# Shaping a minibinder for a MarR family regulator

The starting design is a 64-residue minibinder in which two helices and a pair of strands lie against a MarR family winged helix-turn-helix transcriptional regulator from Actinomycetes. Every structure and outcome here comes from prediction, with nothing measured in a laboratory.

Target sequence: MATQSDAAAGAASSQDPPFLVTLPDSVKESYPFLLRKASQRITERAHEALVPFGLTLRHYGVLNLVGLEEGQIQRVVGARLGIDRTTVVGLADDLEDAGLLERRRGPDRRSFALYLTERGVAQLWQLRRLIDLVQEEFLAPLSEDEREELRGLLLRVL

Starting design: MTREERAERQFRRAYRFMERLAARFPDEDVPVGEFEGKLYTMRGGRMSPEEREEFRRFFIRRLR

The binder's first helix spans two helical stretches of the target, one carrying R45, E48 and A49 and the other L133, V134 and E137. Its strands and second helix gather around target P52. Each variant is made from the working design, the best found so far, and compared with it.

## The two helices and their neighbors

The first variant carries R62A. In the binder's second helix, R62 hydrogen-bonds to the backbone of target P52 and rests against G54. The variant is predicted to bind worse. Alanine keeps no steady contact, which suggests that arginine's reach and hydrogen-bond donors matter here. R62 stays.

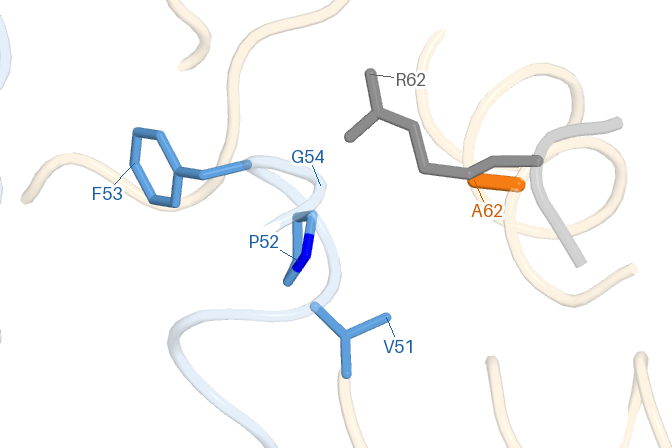
R62A beside target V51, P52, F53 and G54, with the old side chain in gray, the new one in orange and the target's residues in blue. Throughout, dashed lines are the polar contacts of just the one model drawn; a bond that most other predictions lack is treated as absent in the text.

The next variant combines R13Y, R20E and F25N. In the first helix, R13 forms a salt bridge with target E48, and R20 lies near the like charge of target R45. The loop residue F25 packs against target L133 and E136. Predicted affinity is lower. The model cannot place this binder with confidence, so there are no new contacts to interpret and no single mutation to blame. None is kept.

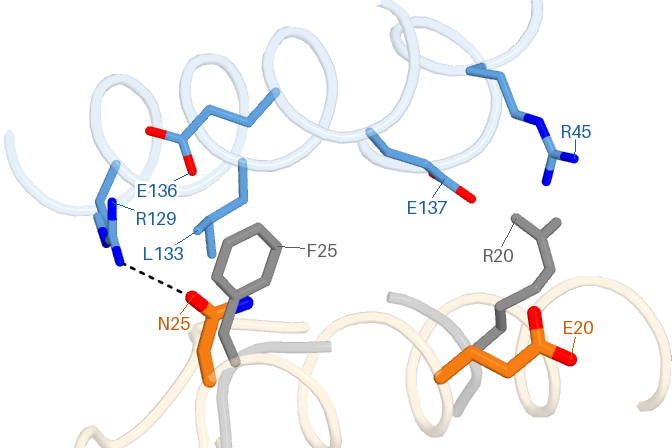
F25N and R20E, with target R45, R129, L133, E136 and E137.

M18H changes a first-helix methionine that lies against target P52. Predicted binding is improved. Histidine still touches P52, and it also packs against target A49 and hydrogen-bonds to that residue's backbone. A ring able to both pack and donate a hydrogen bond plausibly suits this spot, though contacts also change elsewhere. M18H enters the working design.

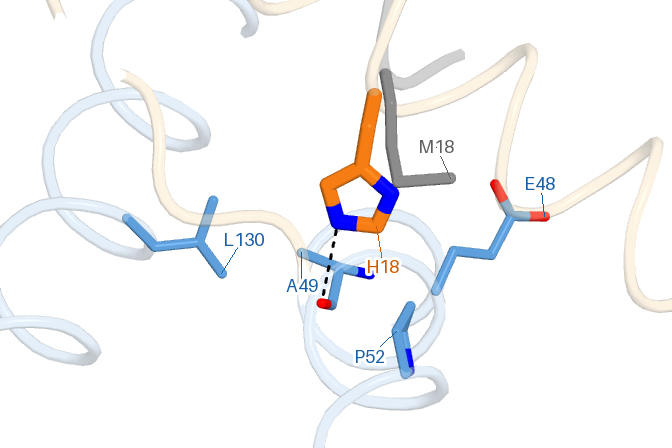
M18H among target E48, A49, P52 and L130.

F17L alters the neighboring residue, whose ring now lies on target R45, E48 and A49. This variant is a better predicted binder. The pose shifts, and leucine settles against target L130, L133, V134 and E137, while binder Q10 and R13 pick up packing on target E48 and R45, respectively. The likely advantage is that a compact aliphatic side chain now meets a largely hydrophobic patch, where the ring had faced a more charged surface. F17L is carried forward.

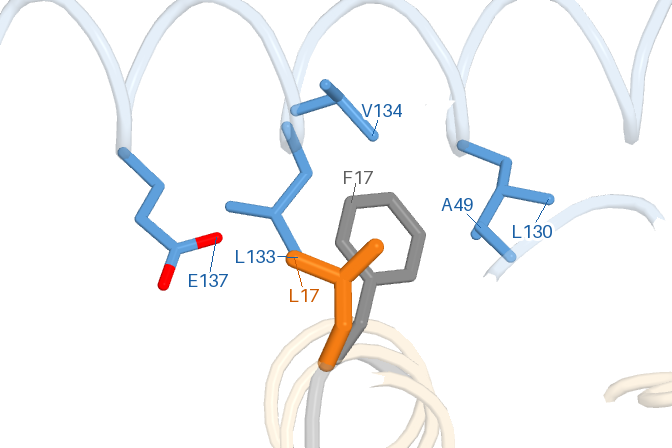
F17L with target A49, L130, L133, V134 and E137, the old binder overlaid on the new pose.

H18M, F35M and Y40F come together. In the shifted pose, H18 hydrogen-bonds to the backbone of target A49 and touches F53 and L130. F35, in the first strand, lies on target P52, and Y40, in the second, has no lasting target contact. The result is a predicted gain. The restored M18 packs against target A49, P52 and L130, M35 keeps the proline contact, and F40 still has no steady partner. Binder L63 also reaches target V51. Flexible methionines may fit the new pose well, but the credit cannot be divided. All three mutations join the working design.

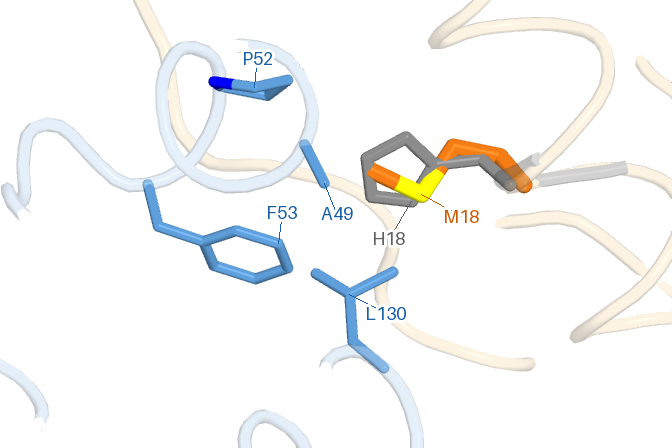
H18M beside target A49, P52, F53 and L130.

## The loop and the surfaces around it

Another variant combines A7D, F25H and R62A. A7, early in the first helix, has no steady target contact, and F25 now rests on target R129. R62 hydrogen-bonds to the backbone of target V51 and P52 and packs against V51 and G54. Predicted affinity is far lower. D7 finds no partner, H25 packs and hydrogen-bonds with R129, and A62 only grazes V51. Losing the arginine probably contributes, since that mutation was unfavorable alone, but the other two may add to the cost. The working design stands.

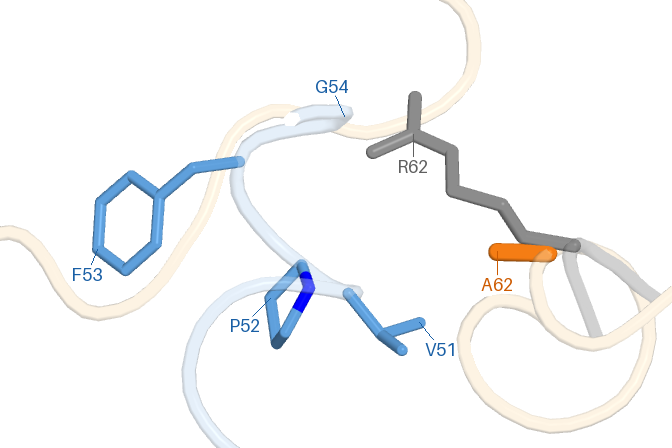
R62A with target V51, P52, F53 and G54.

F25Y adds a hydroxyl to the loop ring that lies on target R129. Predicted binding is essentially unchanged. Tyrosine packs on the same arginine, and its hydroxyl appears to add little. The working design keeps F25.

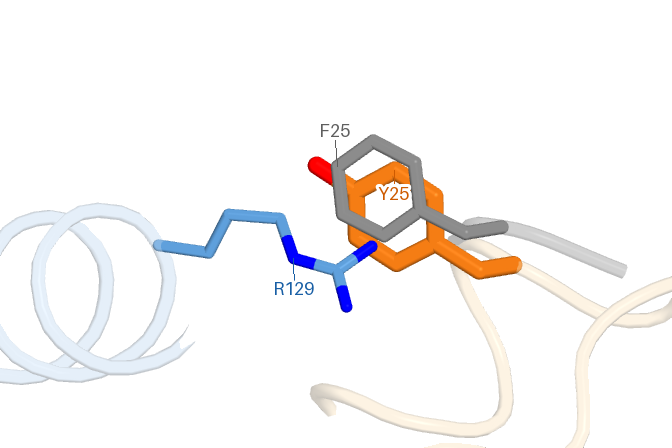
F25Y next to target R129.

R20Y, M35L and F59M are tried as a group. R20 now packs against target E137 and forms a salt bridge with it, M35 touches target P52, and F59, in the second helix, covers target V51 and P52. The variant is predicted to bind much worse. The pose shifts: Y20 touches E137 without a charge pairing, L35 has no steady contact, and M59 retains the partners of F59. Binder Q10 and R13 also lose their packing on target E48 and R45. The missing salt bridge and thinner cover over the proline are both plausible causes. The group is dropped.

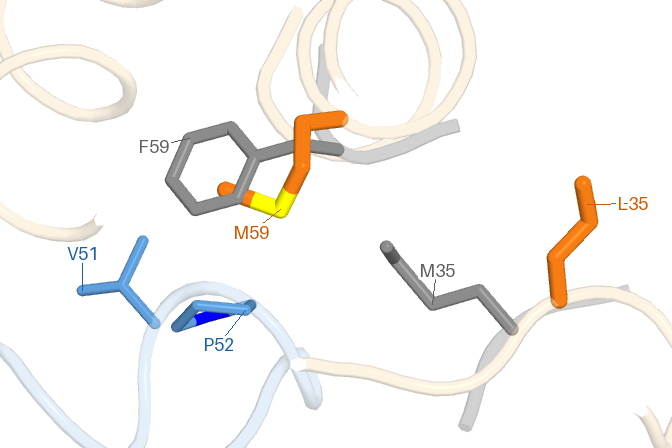
F59M and M35L near target V51 and P52, the old binder overlaid on the new pose.

The next variant carries R24A, F25Y and P31F. R24, in the first helix, forms a salt bridge with target E136. F25 lies on target R129, and P31, in the first strand, lies on target Q126. There is a large predicted loss. A24 loses its contact, Y25 packs and hydrogen-bonds with R129, and F31 touches target F53 and makes a backbone hydrogen bond with Q126. Elsewhere, binder L17 and L21 leave target L130, and binder E28 loses its salt bridge to R129. Since F25Y alone made little difference, suspicion falls on R24A, P31F or the combination. None is retained.

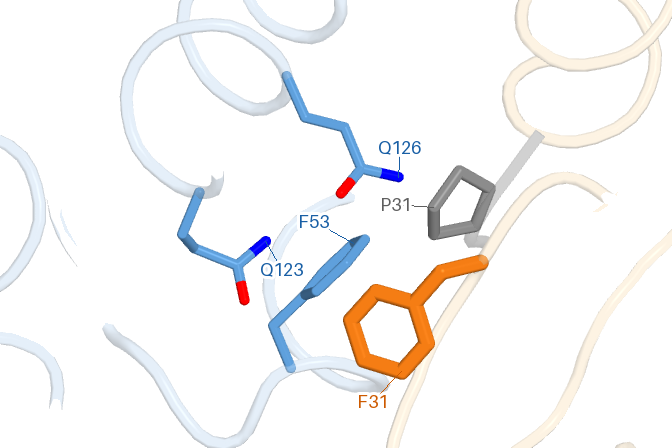
P31F with target F53, Q123 and Q126.

## The first helix and the proline patch

M18Q replaces the methionine that packs against target A49, P52 and L130. Predicted binding is reduced. Glutamine only brushes target A49, F53 and L130. Histidine also served here, so polarity alone is an unlikely explanation. More probably, the site needs close packing, which methionine and histidine supply and glutamine does not. M18 stays.

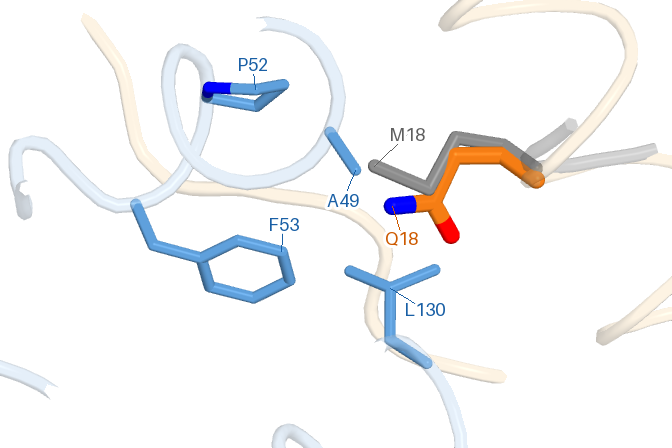
M18Q among target A49, P52, F53 and L130.

Q10D changes a first-helix glutamine that packs against target E48 and hydrogen-bonds to it. This is a far poorer predicted binder. Aspartate still touches E48, but it puts a negative charge beside a negative charge, so repulsion probably replaces the hydrogen bond. The salt bridge from binder E28 to target R129 also disappears. Q10 is kept.

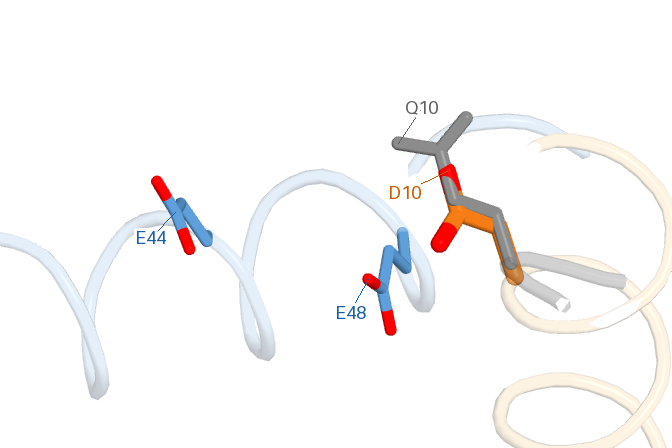
Q10D near target E44 and E48.

M35I changes the strand methionine that rests on target P52. The variant is predicted to bind worse. Isoleucine still touches the proline, but binder R62 loses its hydrogen bond to the P52 backbone and its contact with target G54. A branched side chain may fit less well among the residues around the proline, which would agree with leucine's loss of contact earlier. The working design keeps M35.

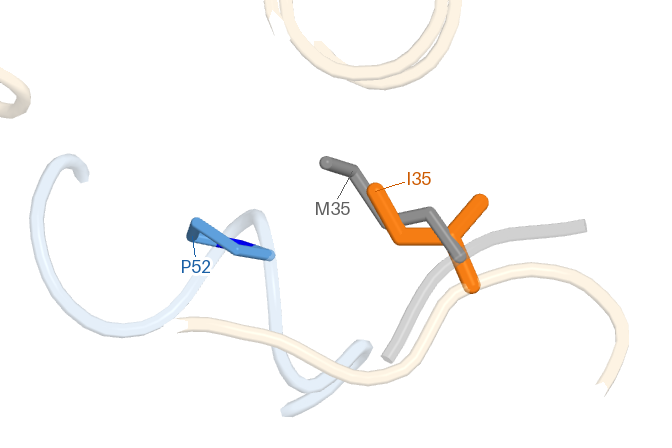
M35I against target P52.

R13Y is now tested alone. R13 forms a salt bridge with target E48 and packs against target R45 despite their like charges. Predicted affinity is lower. Tyrosine touches both residues but cannot make the salt bridge, and binder L17 and L21 lose contact with target V134 and L130, respectively. The pairing with E48 seems to be worth more than relief from the nearby positive charge. R13 stays.

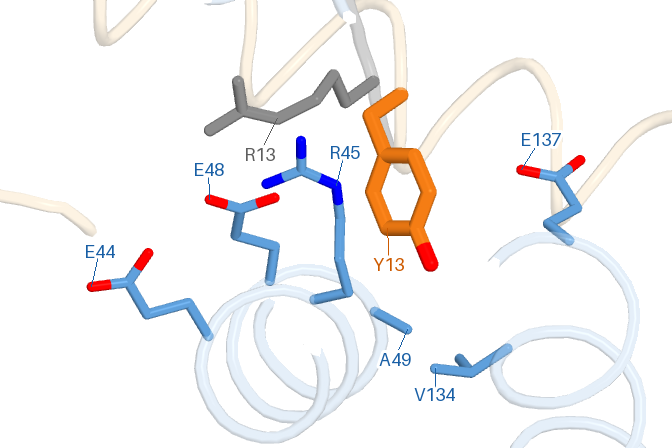
R13Y with target E44, R45, E48, A49, V134 and E137.

Another combination is R13F, R20N and F59M. R13 and R20 form salt bridges with target E48 and E137, respectively, and F59 covers target V51 and P52. The outcome is a predicted loss. F13 packs on target R45 and E48, N20 scarcely reaches target L133, and M59 keeps the old contacts. Binder R16 takes up a salt bridge with E137, apparently without making up the difference. Removing the two arginines is a likely cause, though their effects cannot be separated from that of F59M. All three mutations are set aside.

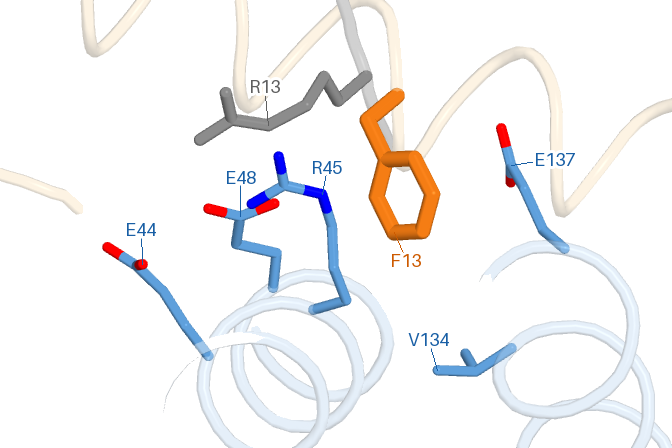
R13F with target E44, R45, E48, V134 and E137.

G33F places a large ring in the first strand, where glycine makes only glancing contact with target P52 and F53. Predicted binding is greatly reduced. No reliable pose emerges, so contacts cannot explain the result. The ring may lack room, or the strand may need a backbone shape that glycine adopts easily. G33 is retained.

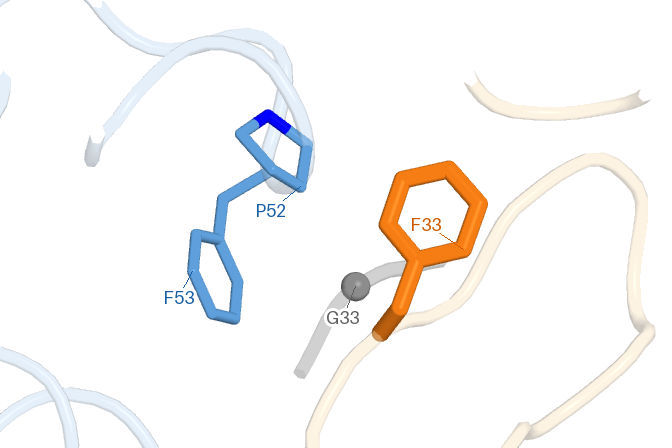
G33F beside target P52 and F53.

F55V shortens a second-helix side chain that packs against target P52. The variant is a much poorer predicted binder. Valine makes no steady contact, and binder R62 loses its hydrogen bond to the backbone of target V51. The aromatic ring probably both covers the proline and helps to seat this helix. F55 stays.

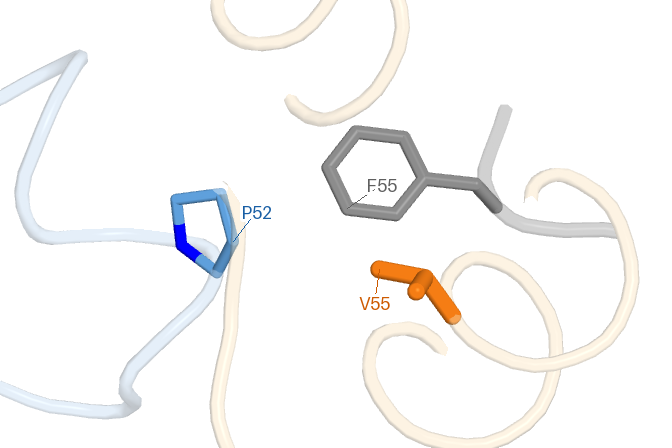
F55V near target P52.

R13W replaces the arginine that pairs with target E48 and lies against target R45. Predicted affinity is far lower. Tryptophan spreads across target R45, E48, A49, V134 and E137, while binder L17 loses V134 and E137, and binder R20 no longer packs on E137. As with the other aromatics here, the E48 salt bridge is gone, and this larger ring also seems to displace its neighbors. Touching more of the target need not improve a design. R13 is kept.

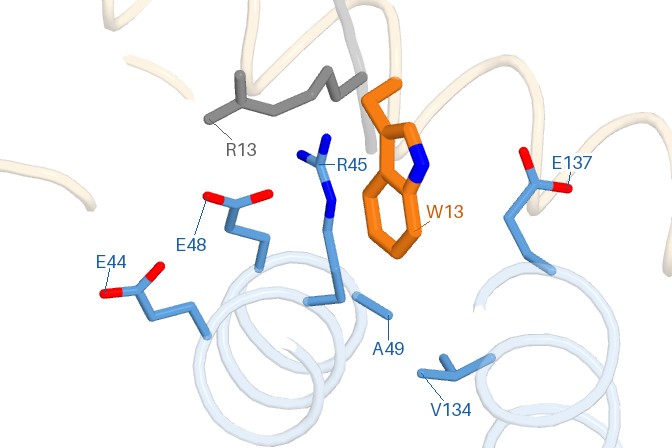
R13W with target E44, R45, E48, A49, V134 and E137.

## The assembled interface

The best design overall is the one produced by H18M, F35M and Y40F. Because position 18 returns to methionine, it differs from the start only by F17L, F35M and Y40F. It is predicted to bind far better than the starting design, and its interface is modelled with confidence.

Final design: MTREERAERQFRRAYRLMERLAARFPDEDVPVGEMEGKLFTMRGGRMSPEEREEFRRFFIRRLR

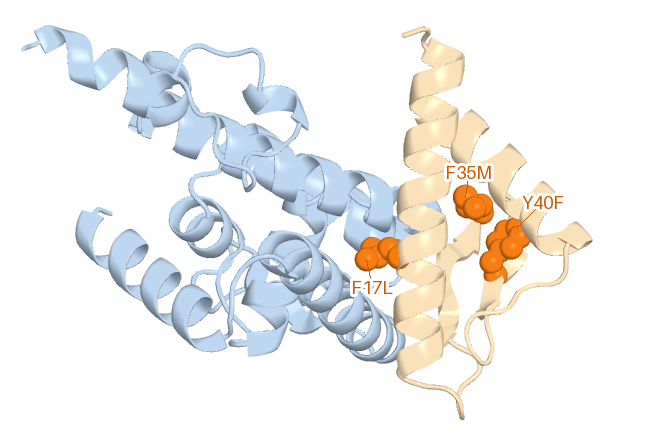
The whole final complex, with the target in pale blue, the binder in pale orange and the side chains that differ from the start as orange spheres.

## What this target wants from a binder

The predictions favor aliphatic packing on the target's L130, L133 and V134 patch. Leucine is preferred to phenylalanine at binder position 17, with L21 alongside and a close-packing M18 reaching from target L130 to A49 and P52.

Target P52 is the other center of the interface. Around it, the predictions favor a large ring at binder position 55, methionine over isoleucine at 35, glycine over a bulky ring at 33, and arginine at 62 to hydrogen-bond with the target backbone. Binder F59 adds cover and E34 makes a backbone hydrogen bond, although neither was changed on its own.

At the charged rim, the predictions favor a neutral hydrogen-bonding residue at binder position 10 and arginine at 13, both facing target E48. Binder R20, R24 and E28 pair with target E137, E136 and R129, respectively, but their individual worth is untested. Either phenylalanine or tyrosine serves at binder position 25. The changes to avoid are an acid beside target E48, an aromatic in place of binder R13, and shortened side chains that uncover target P52 or give up the hydrogen bonds to its backbone.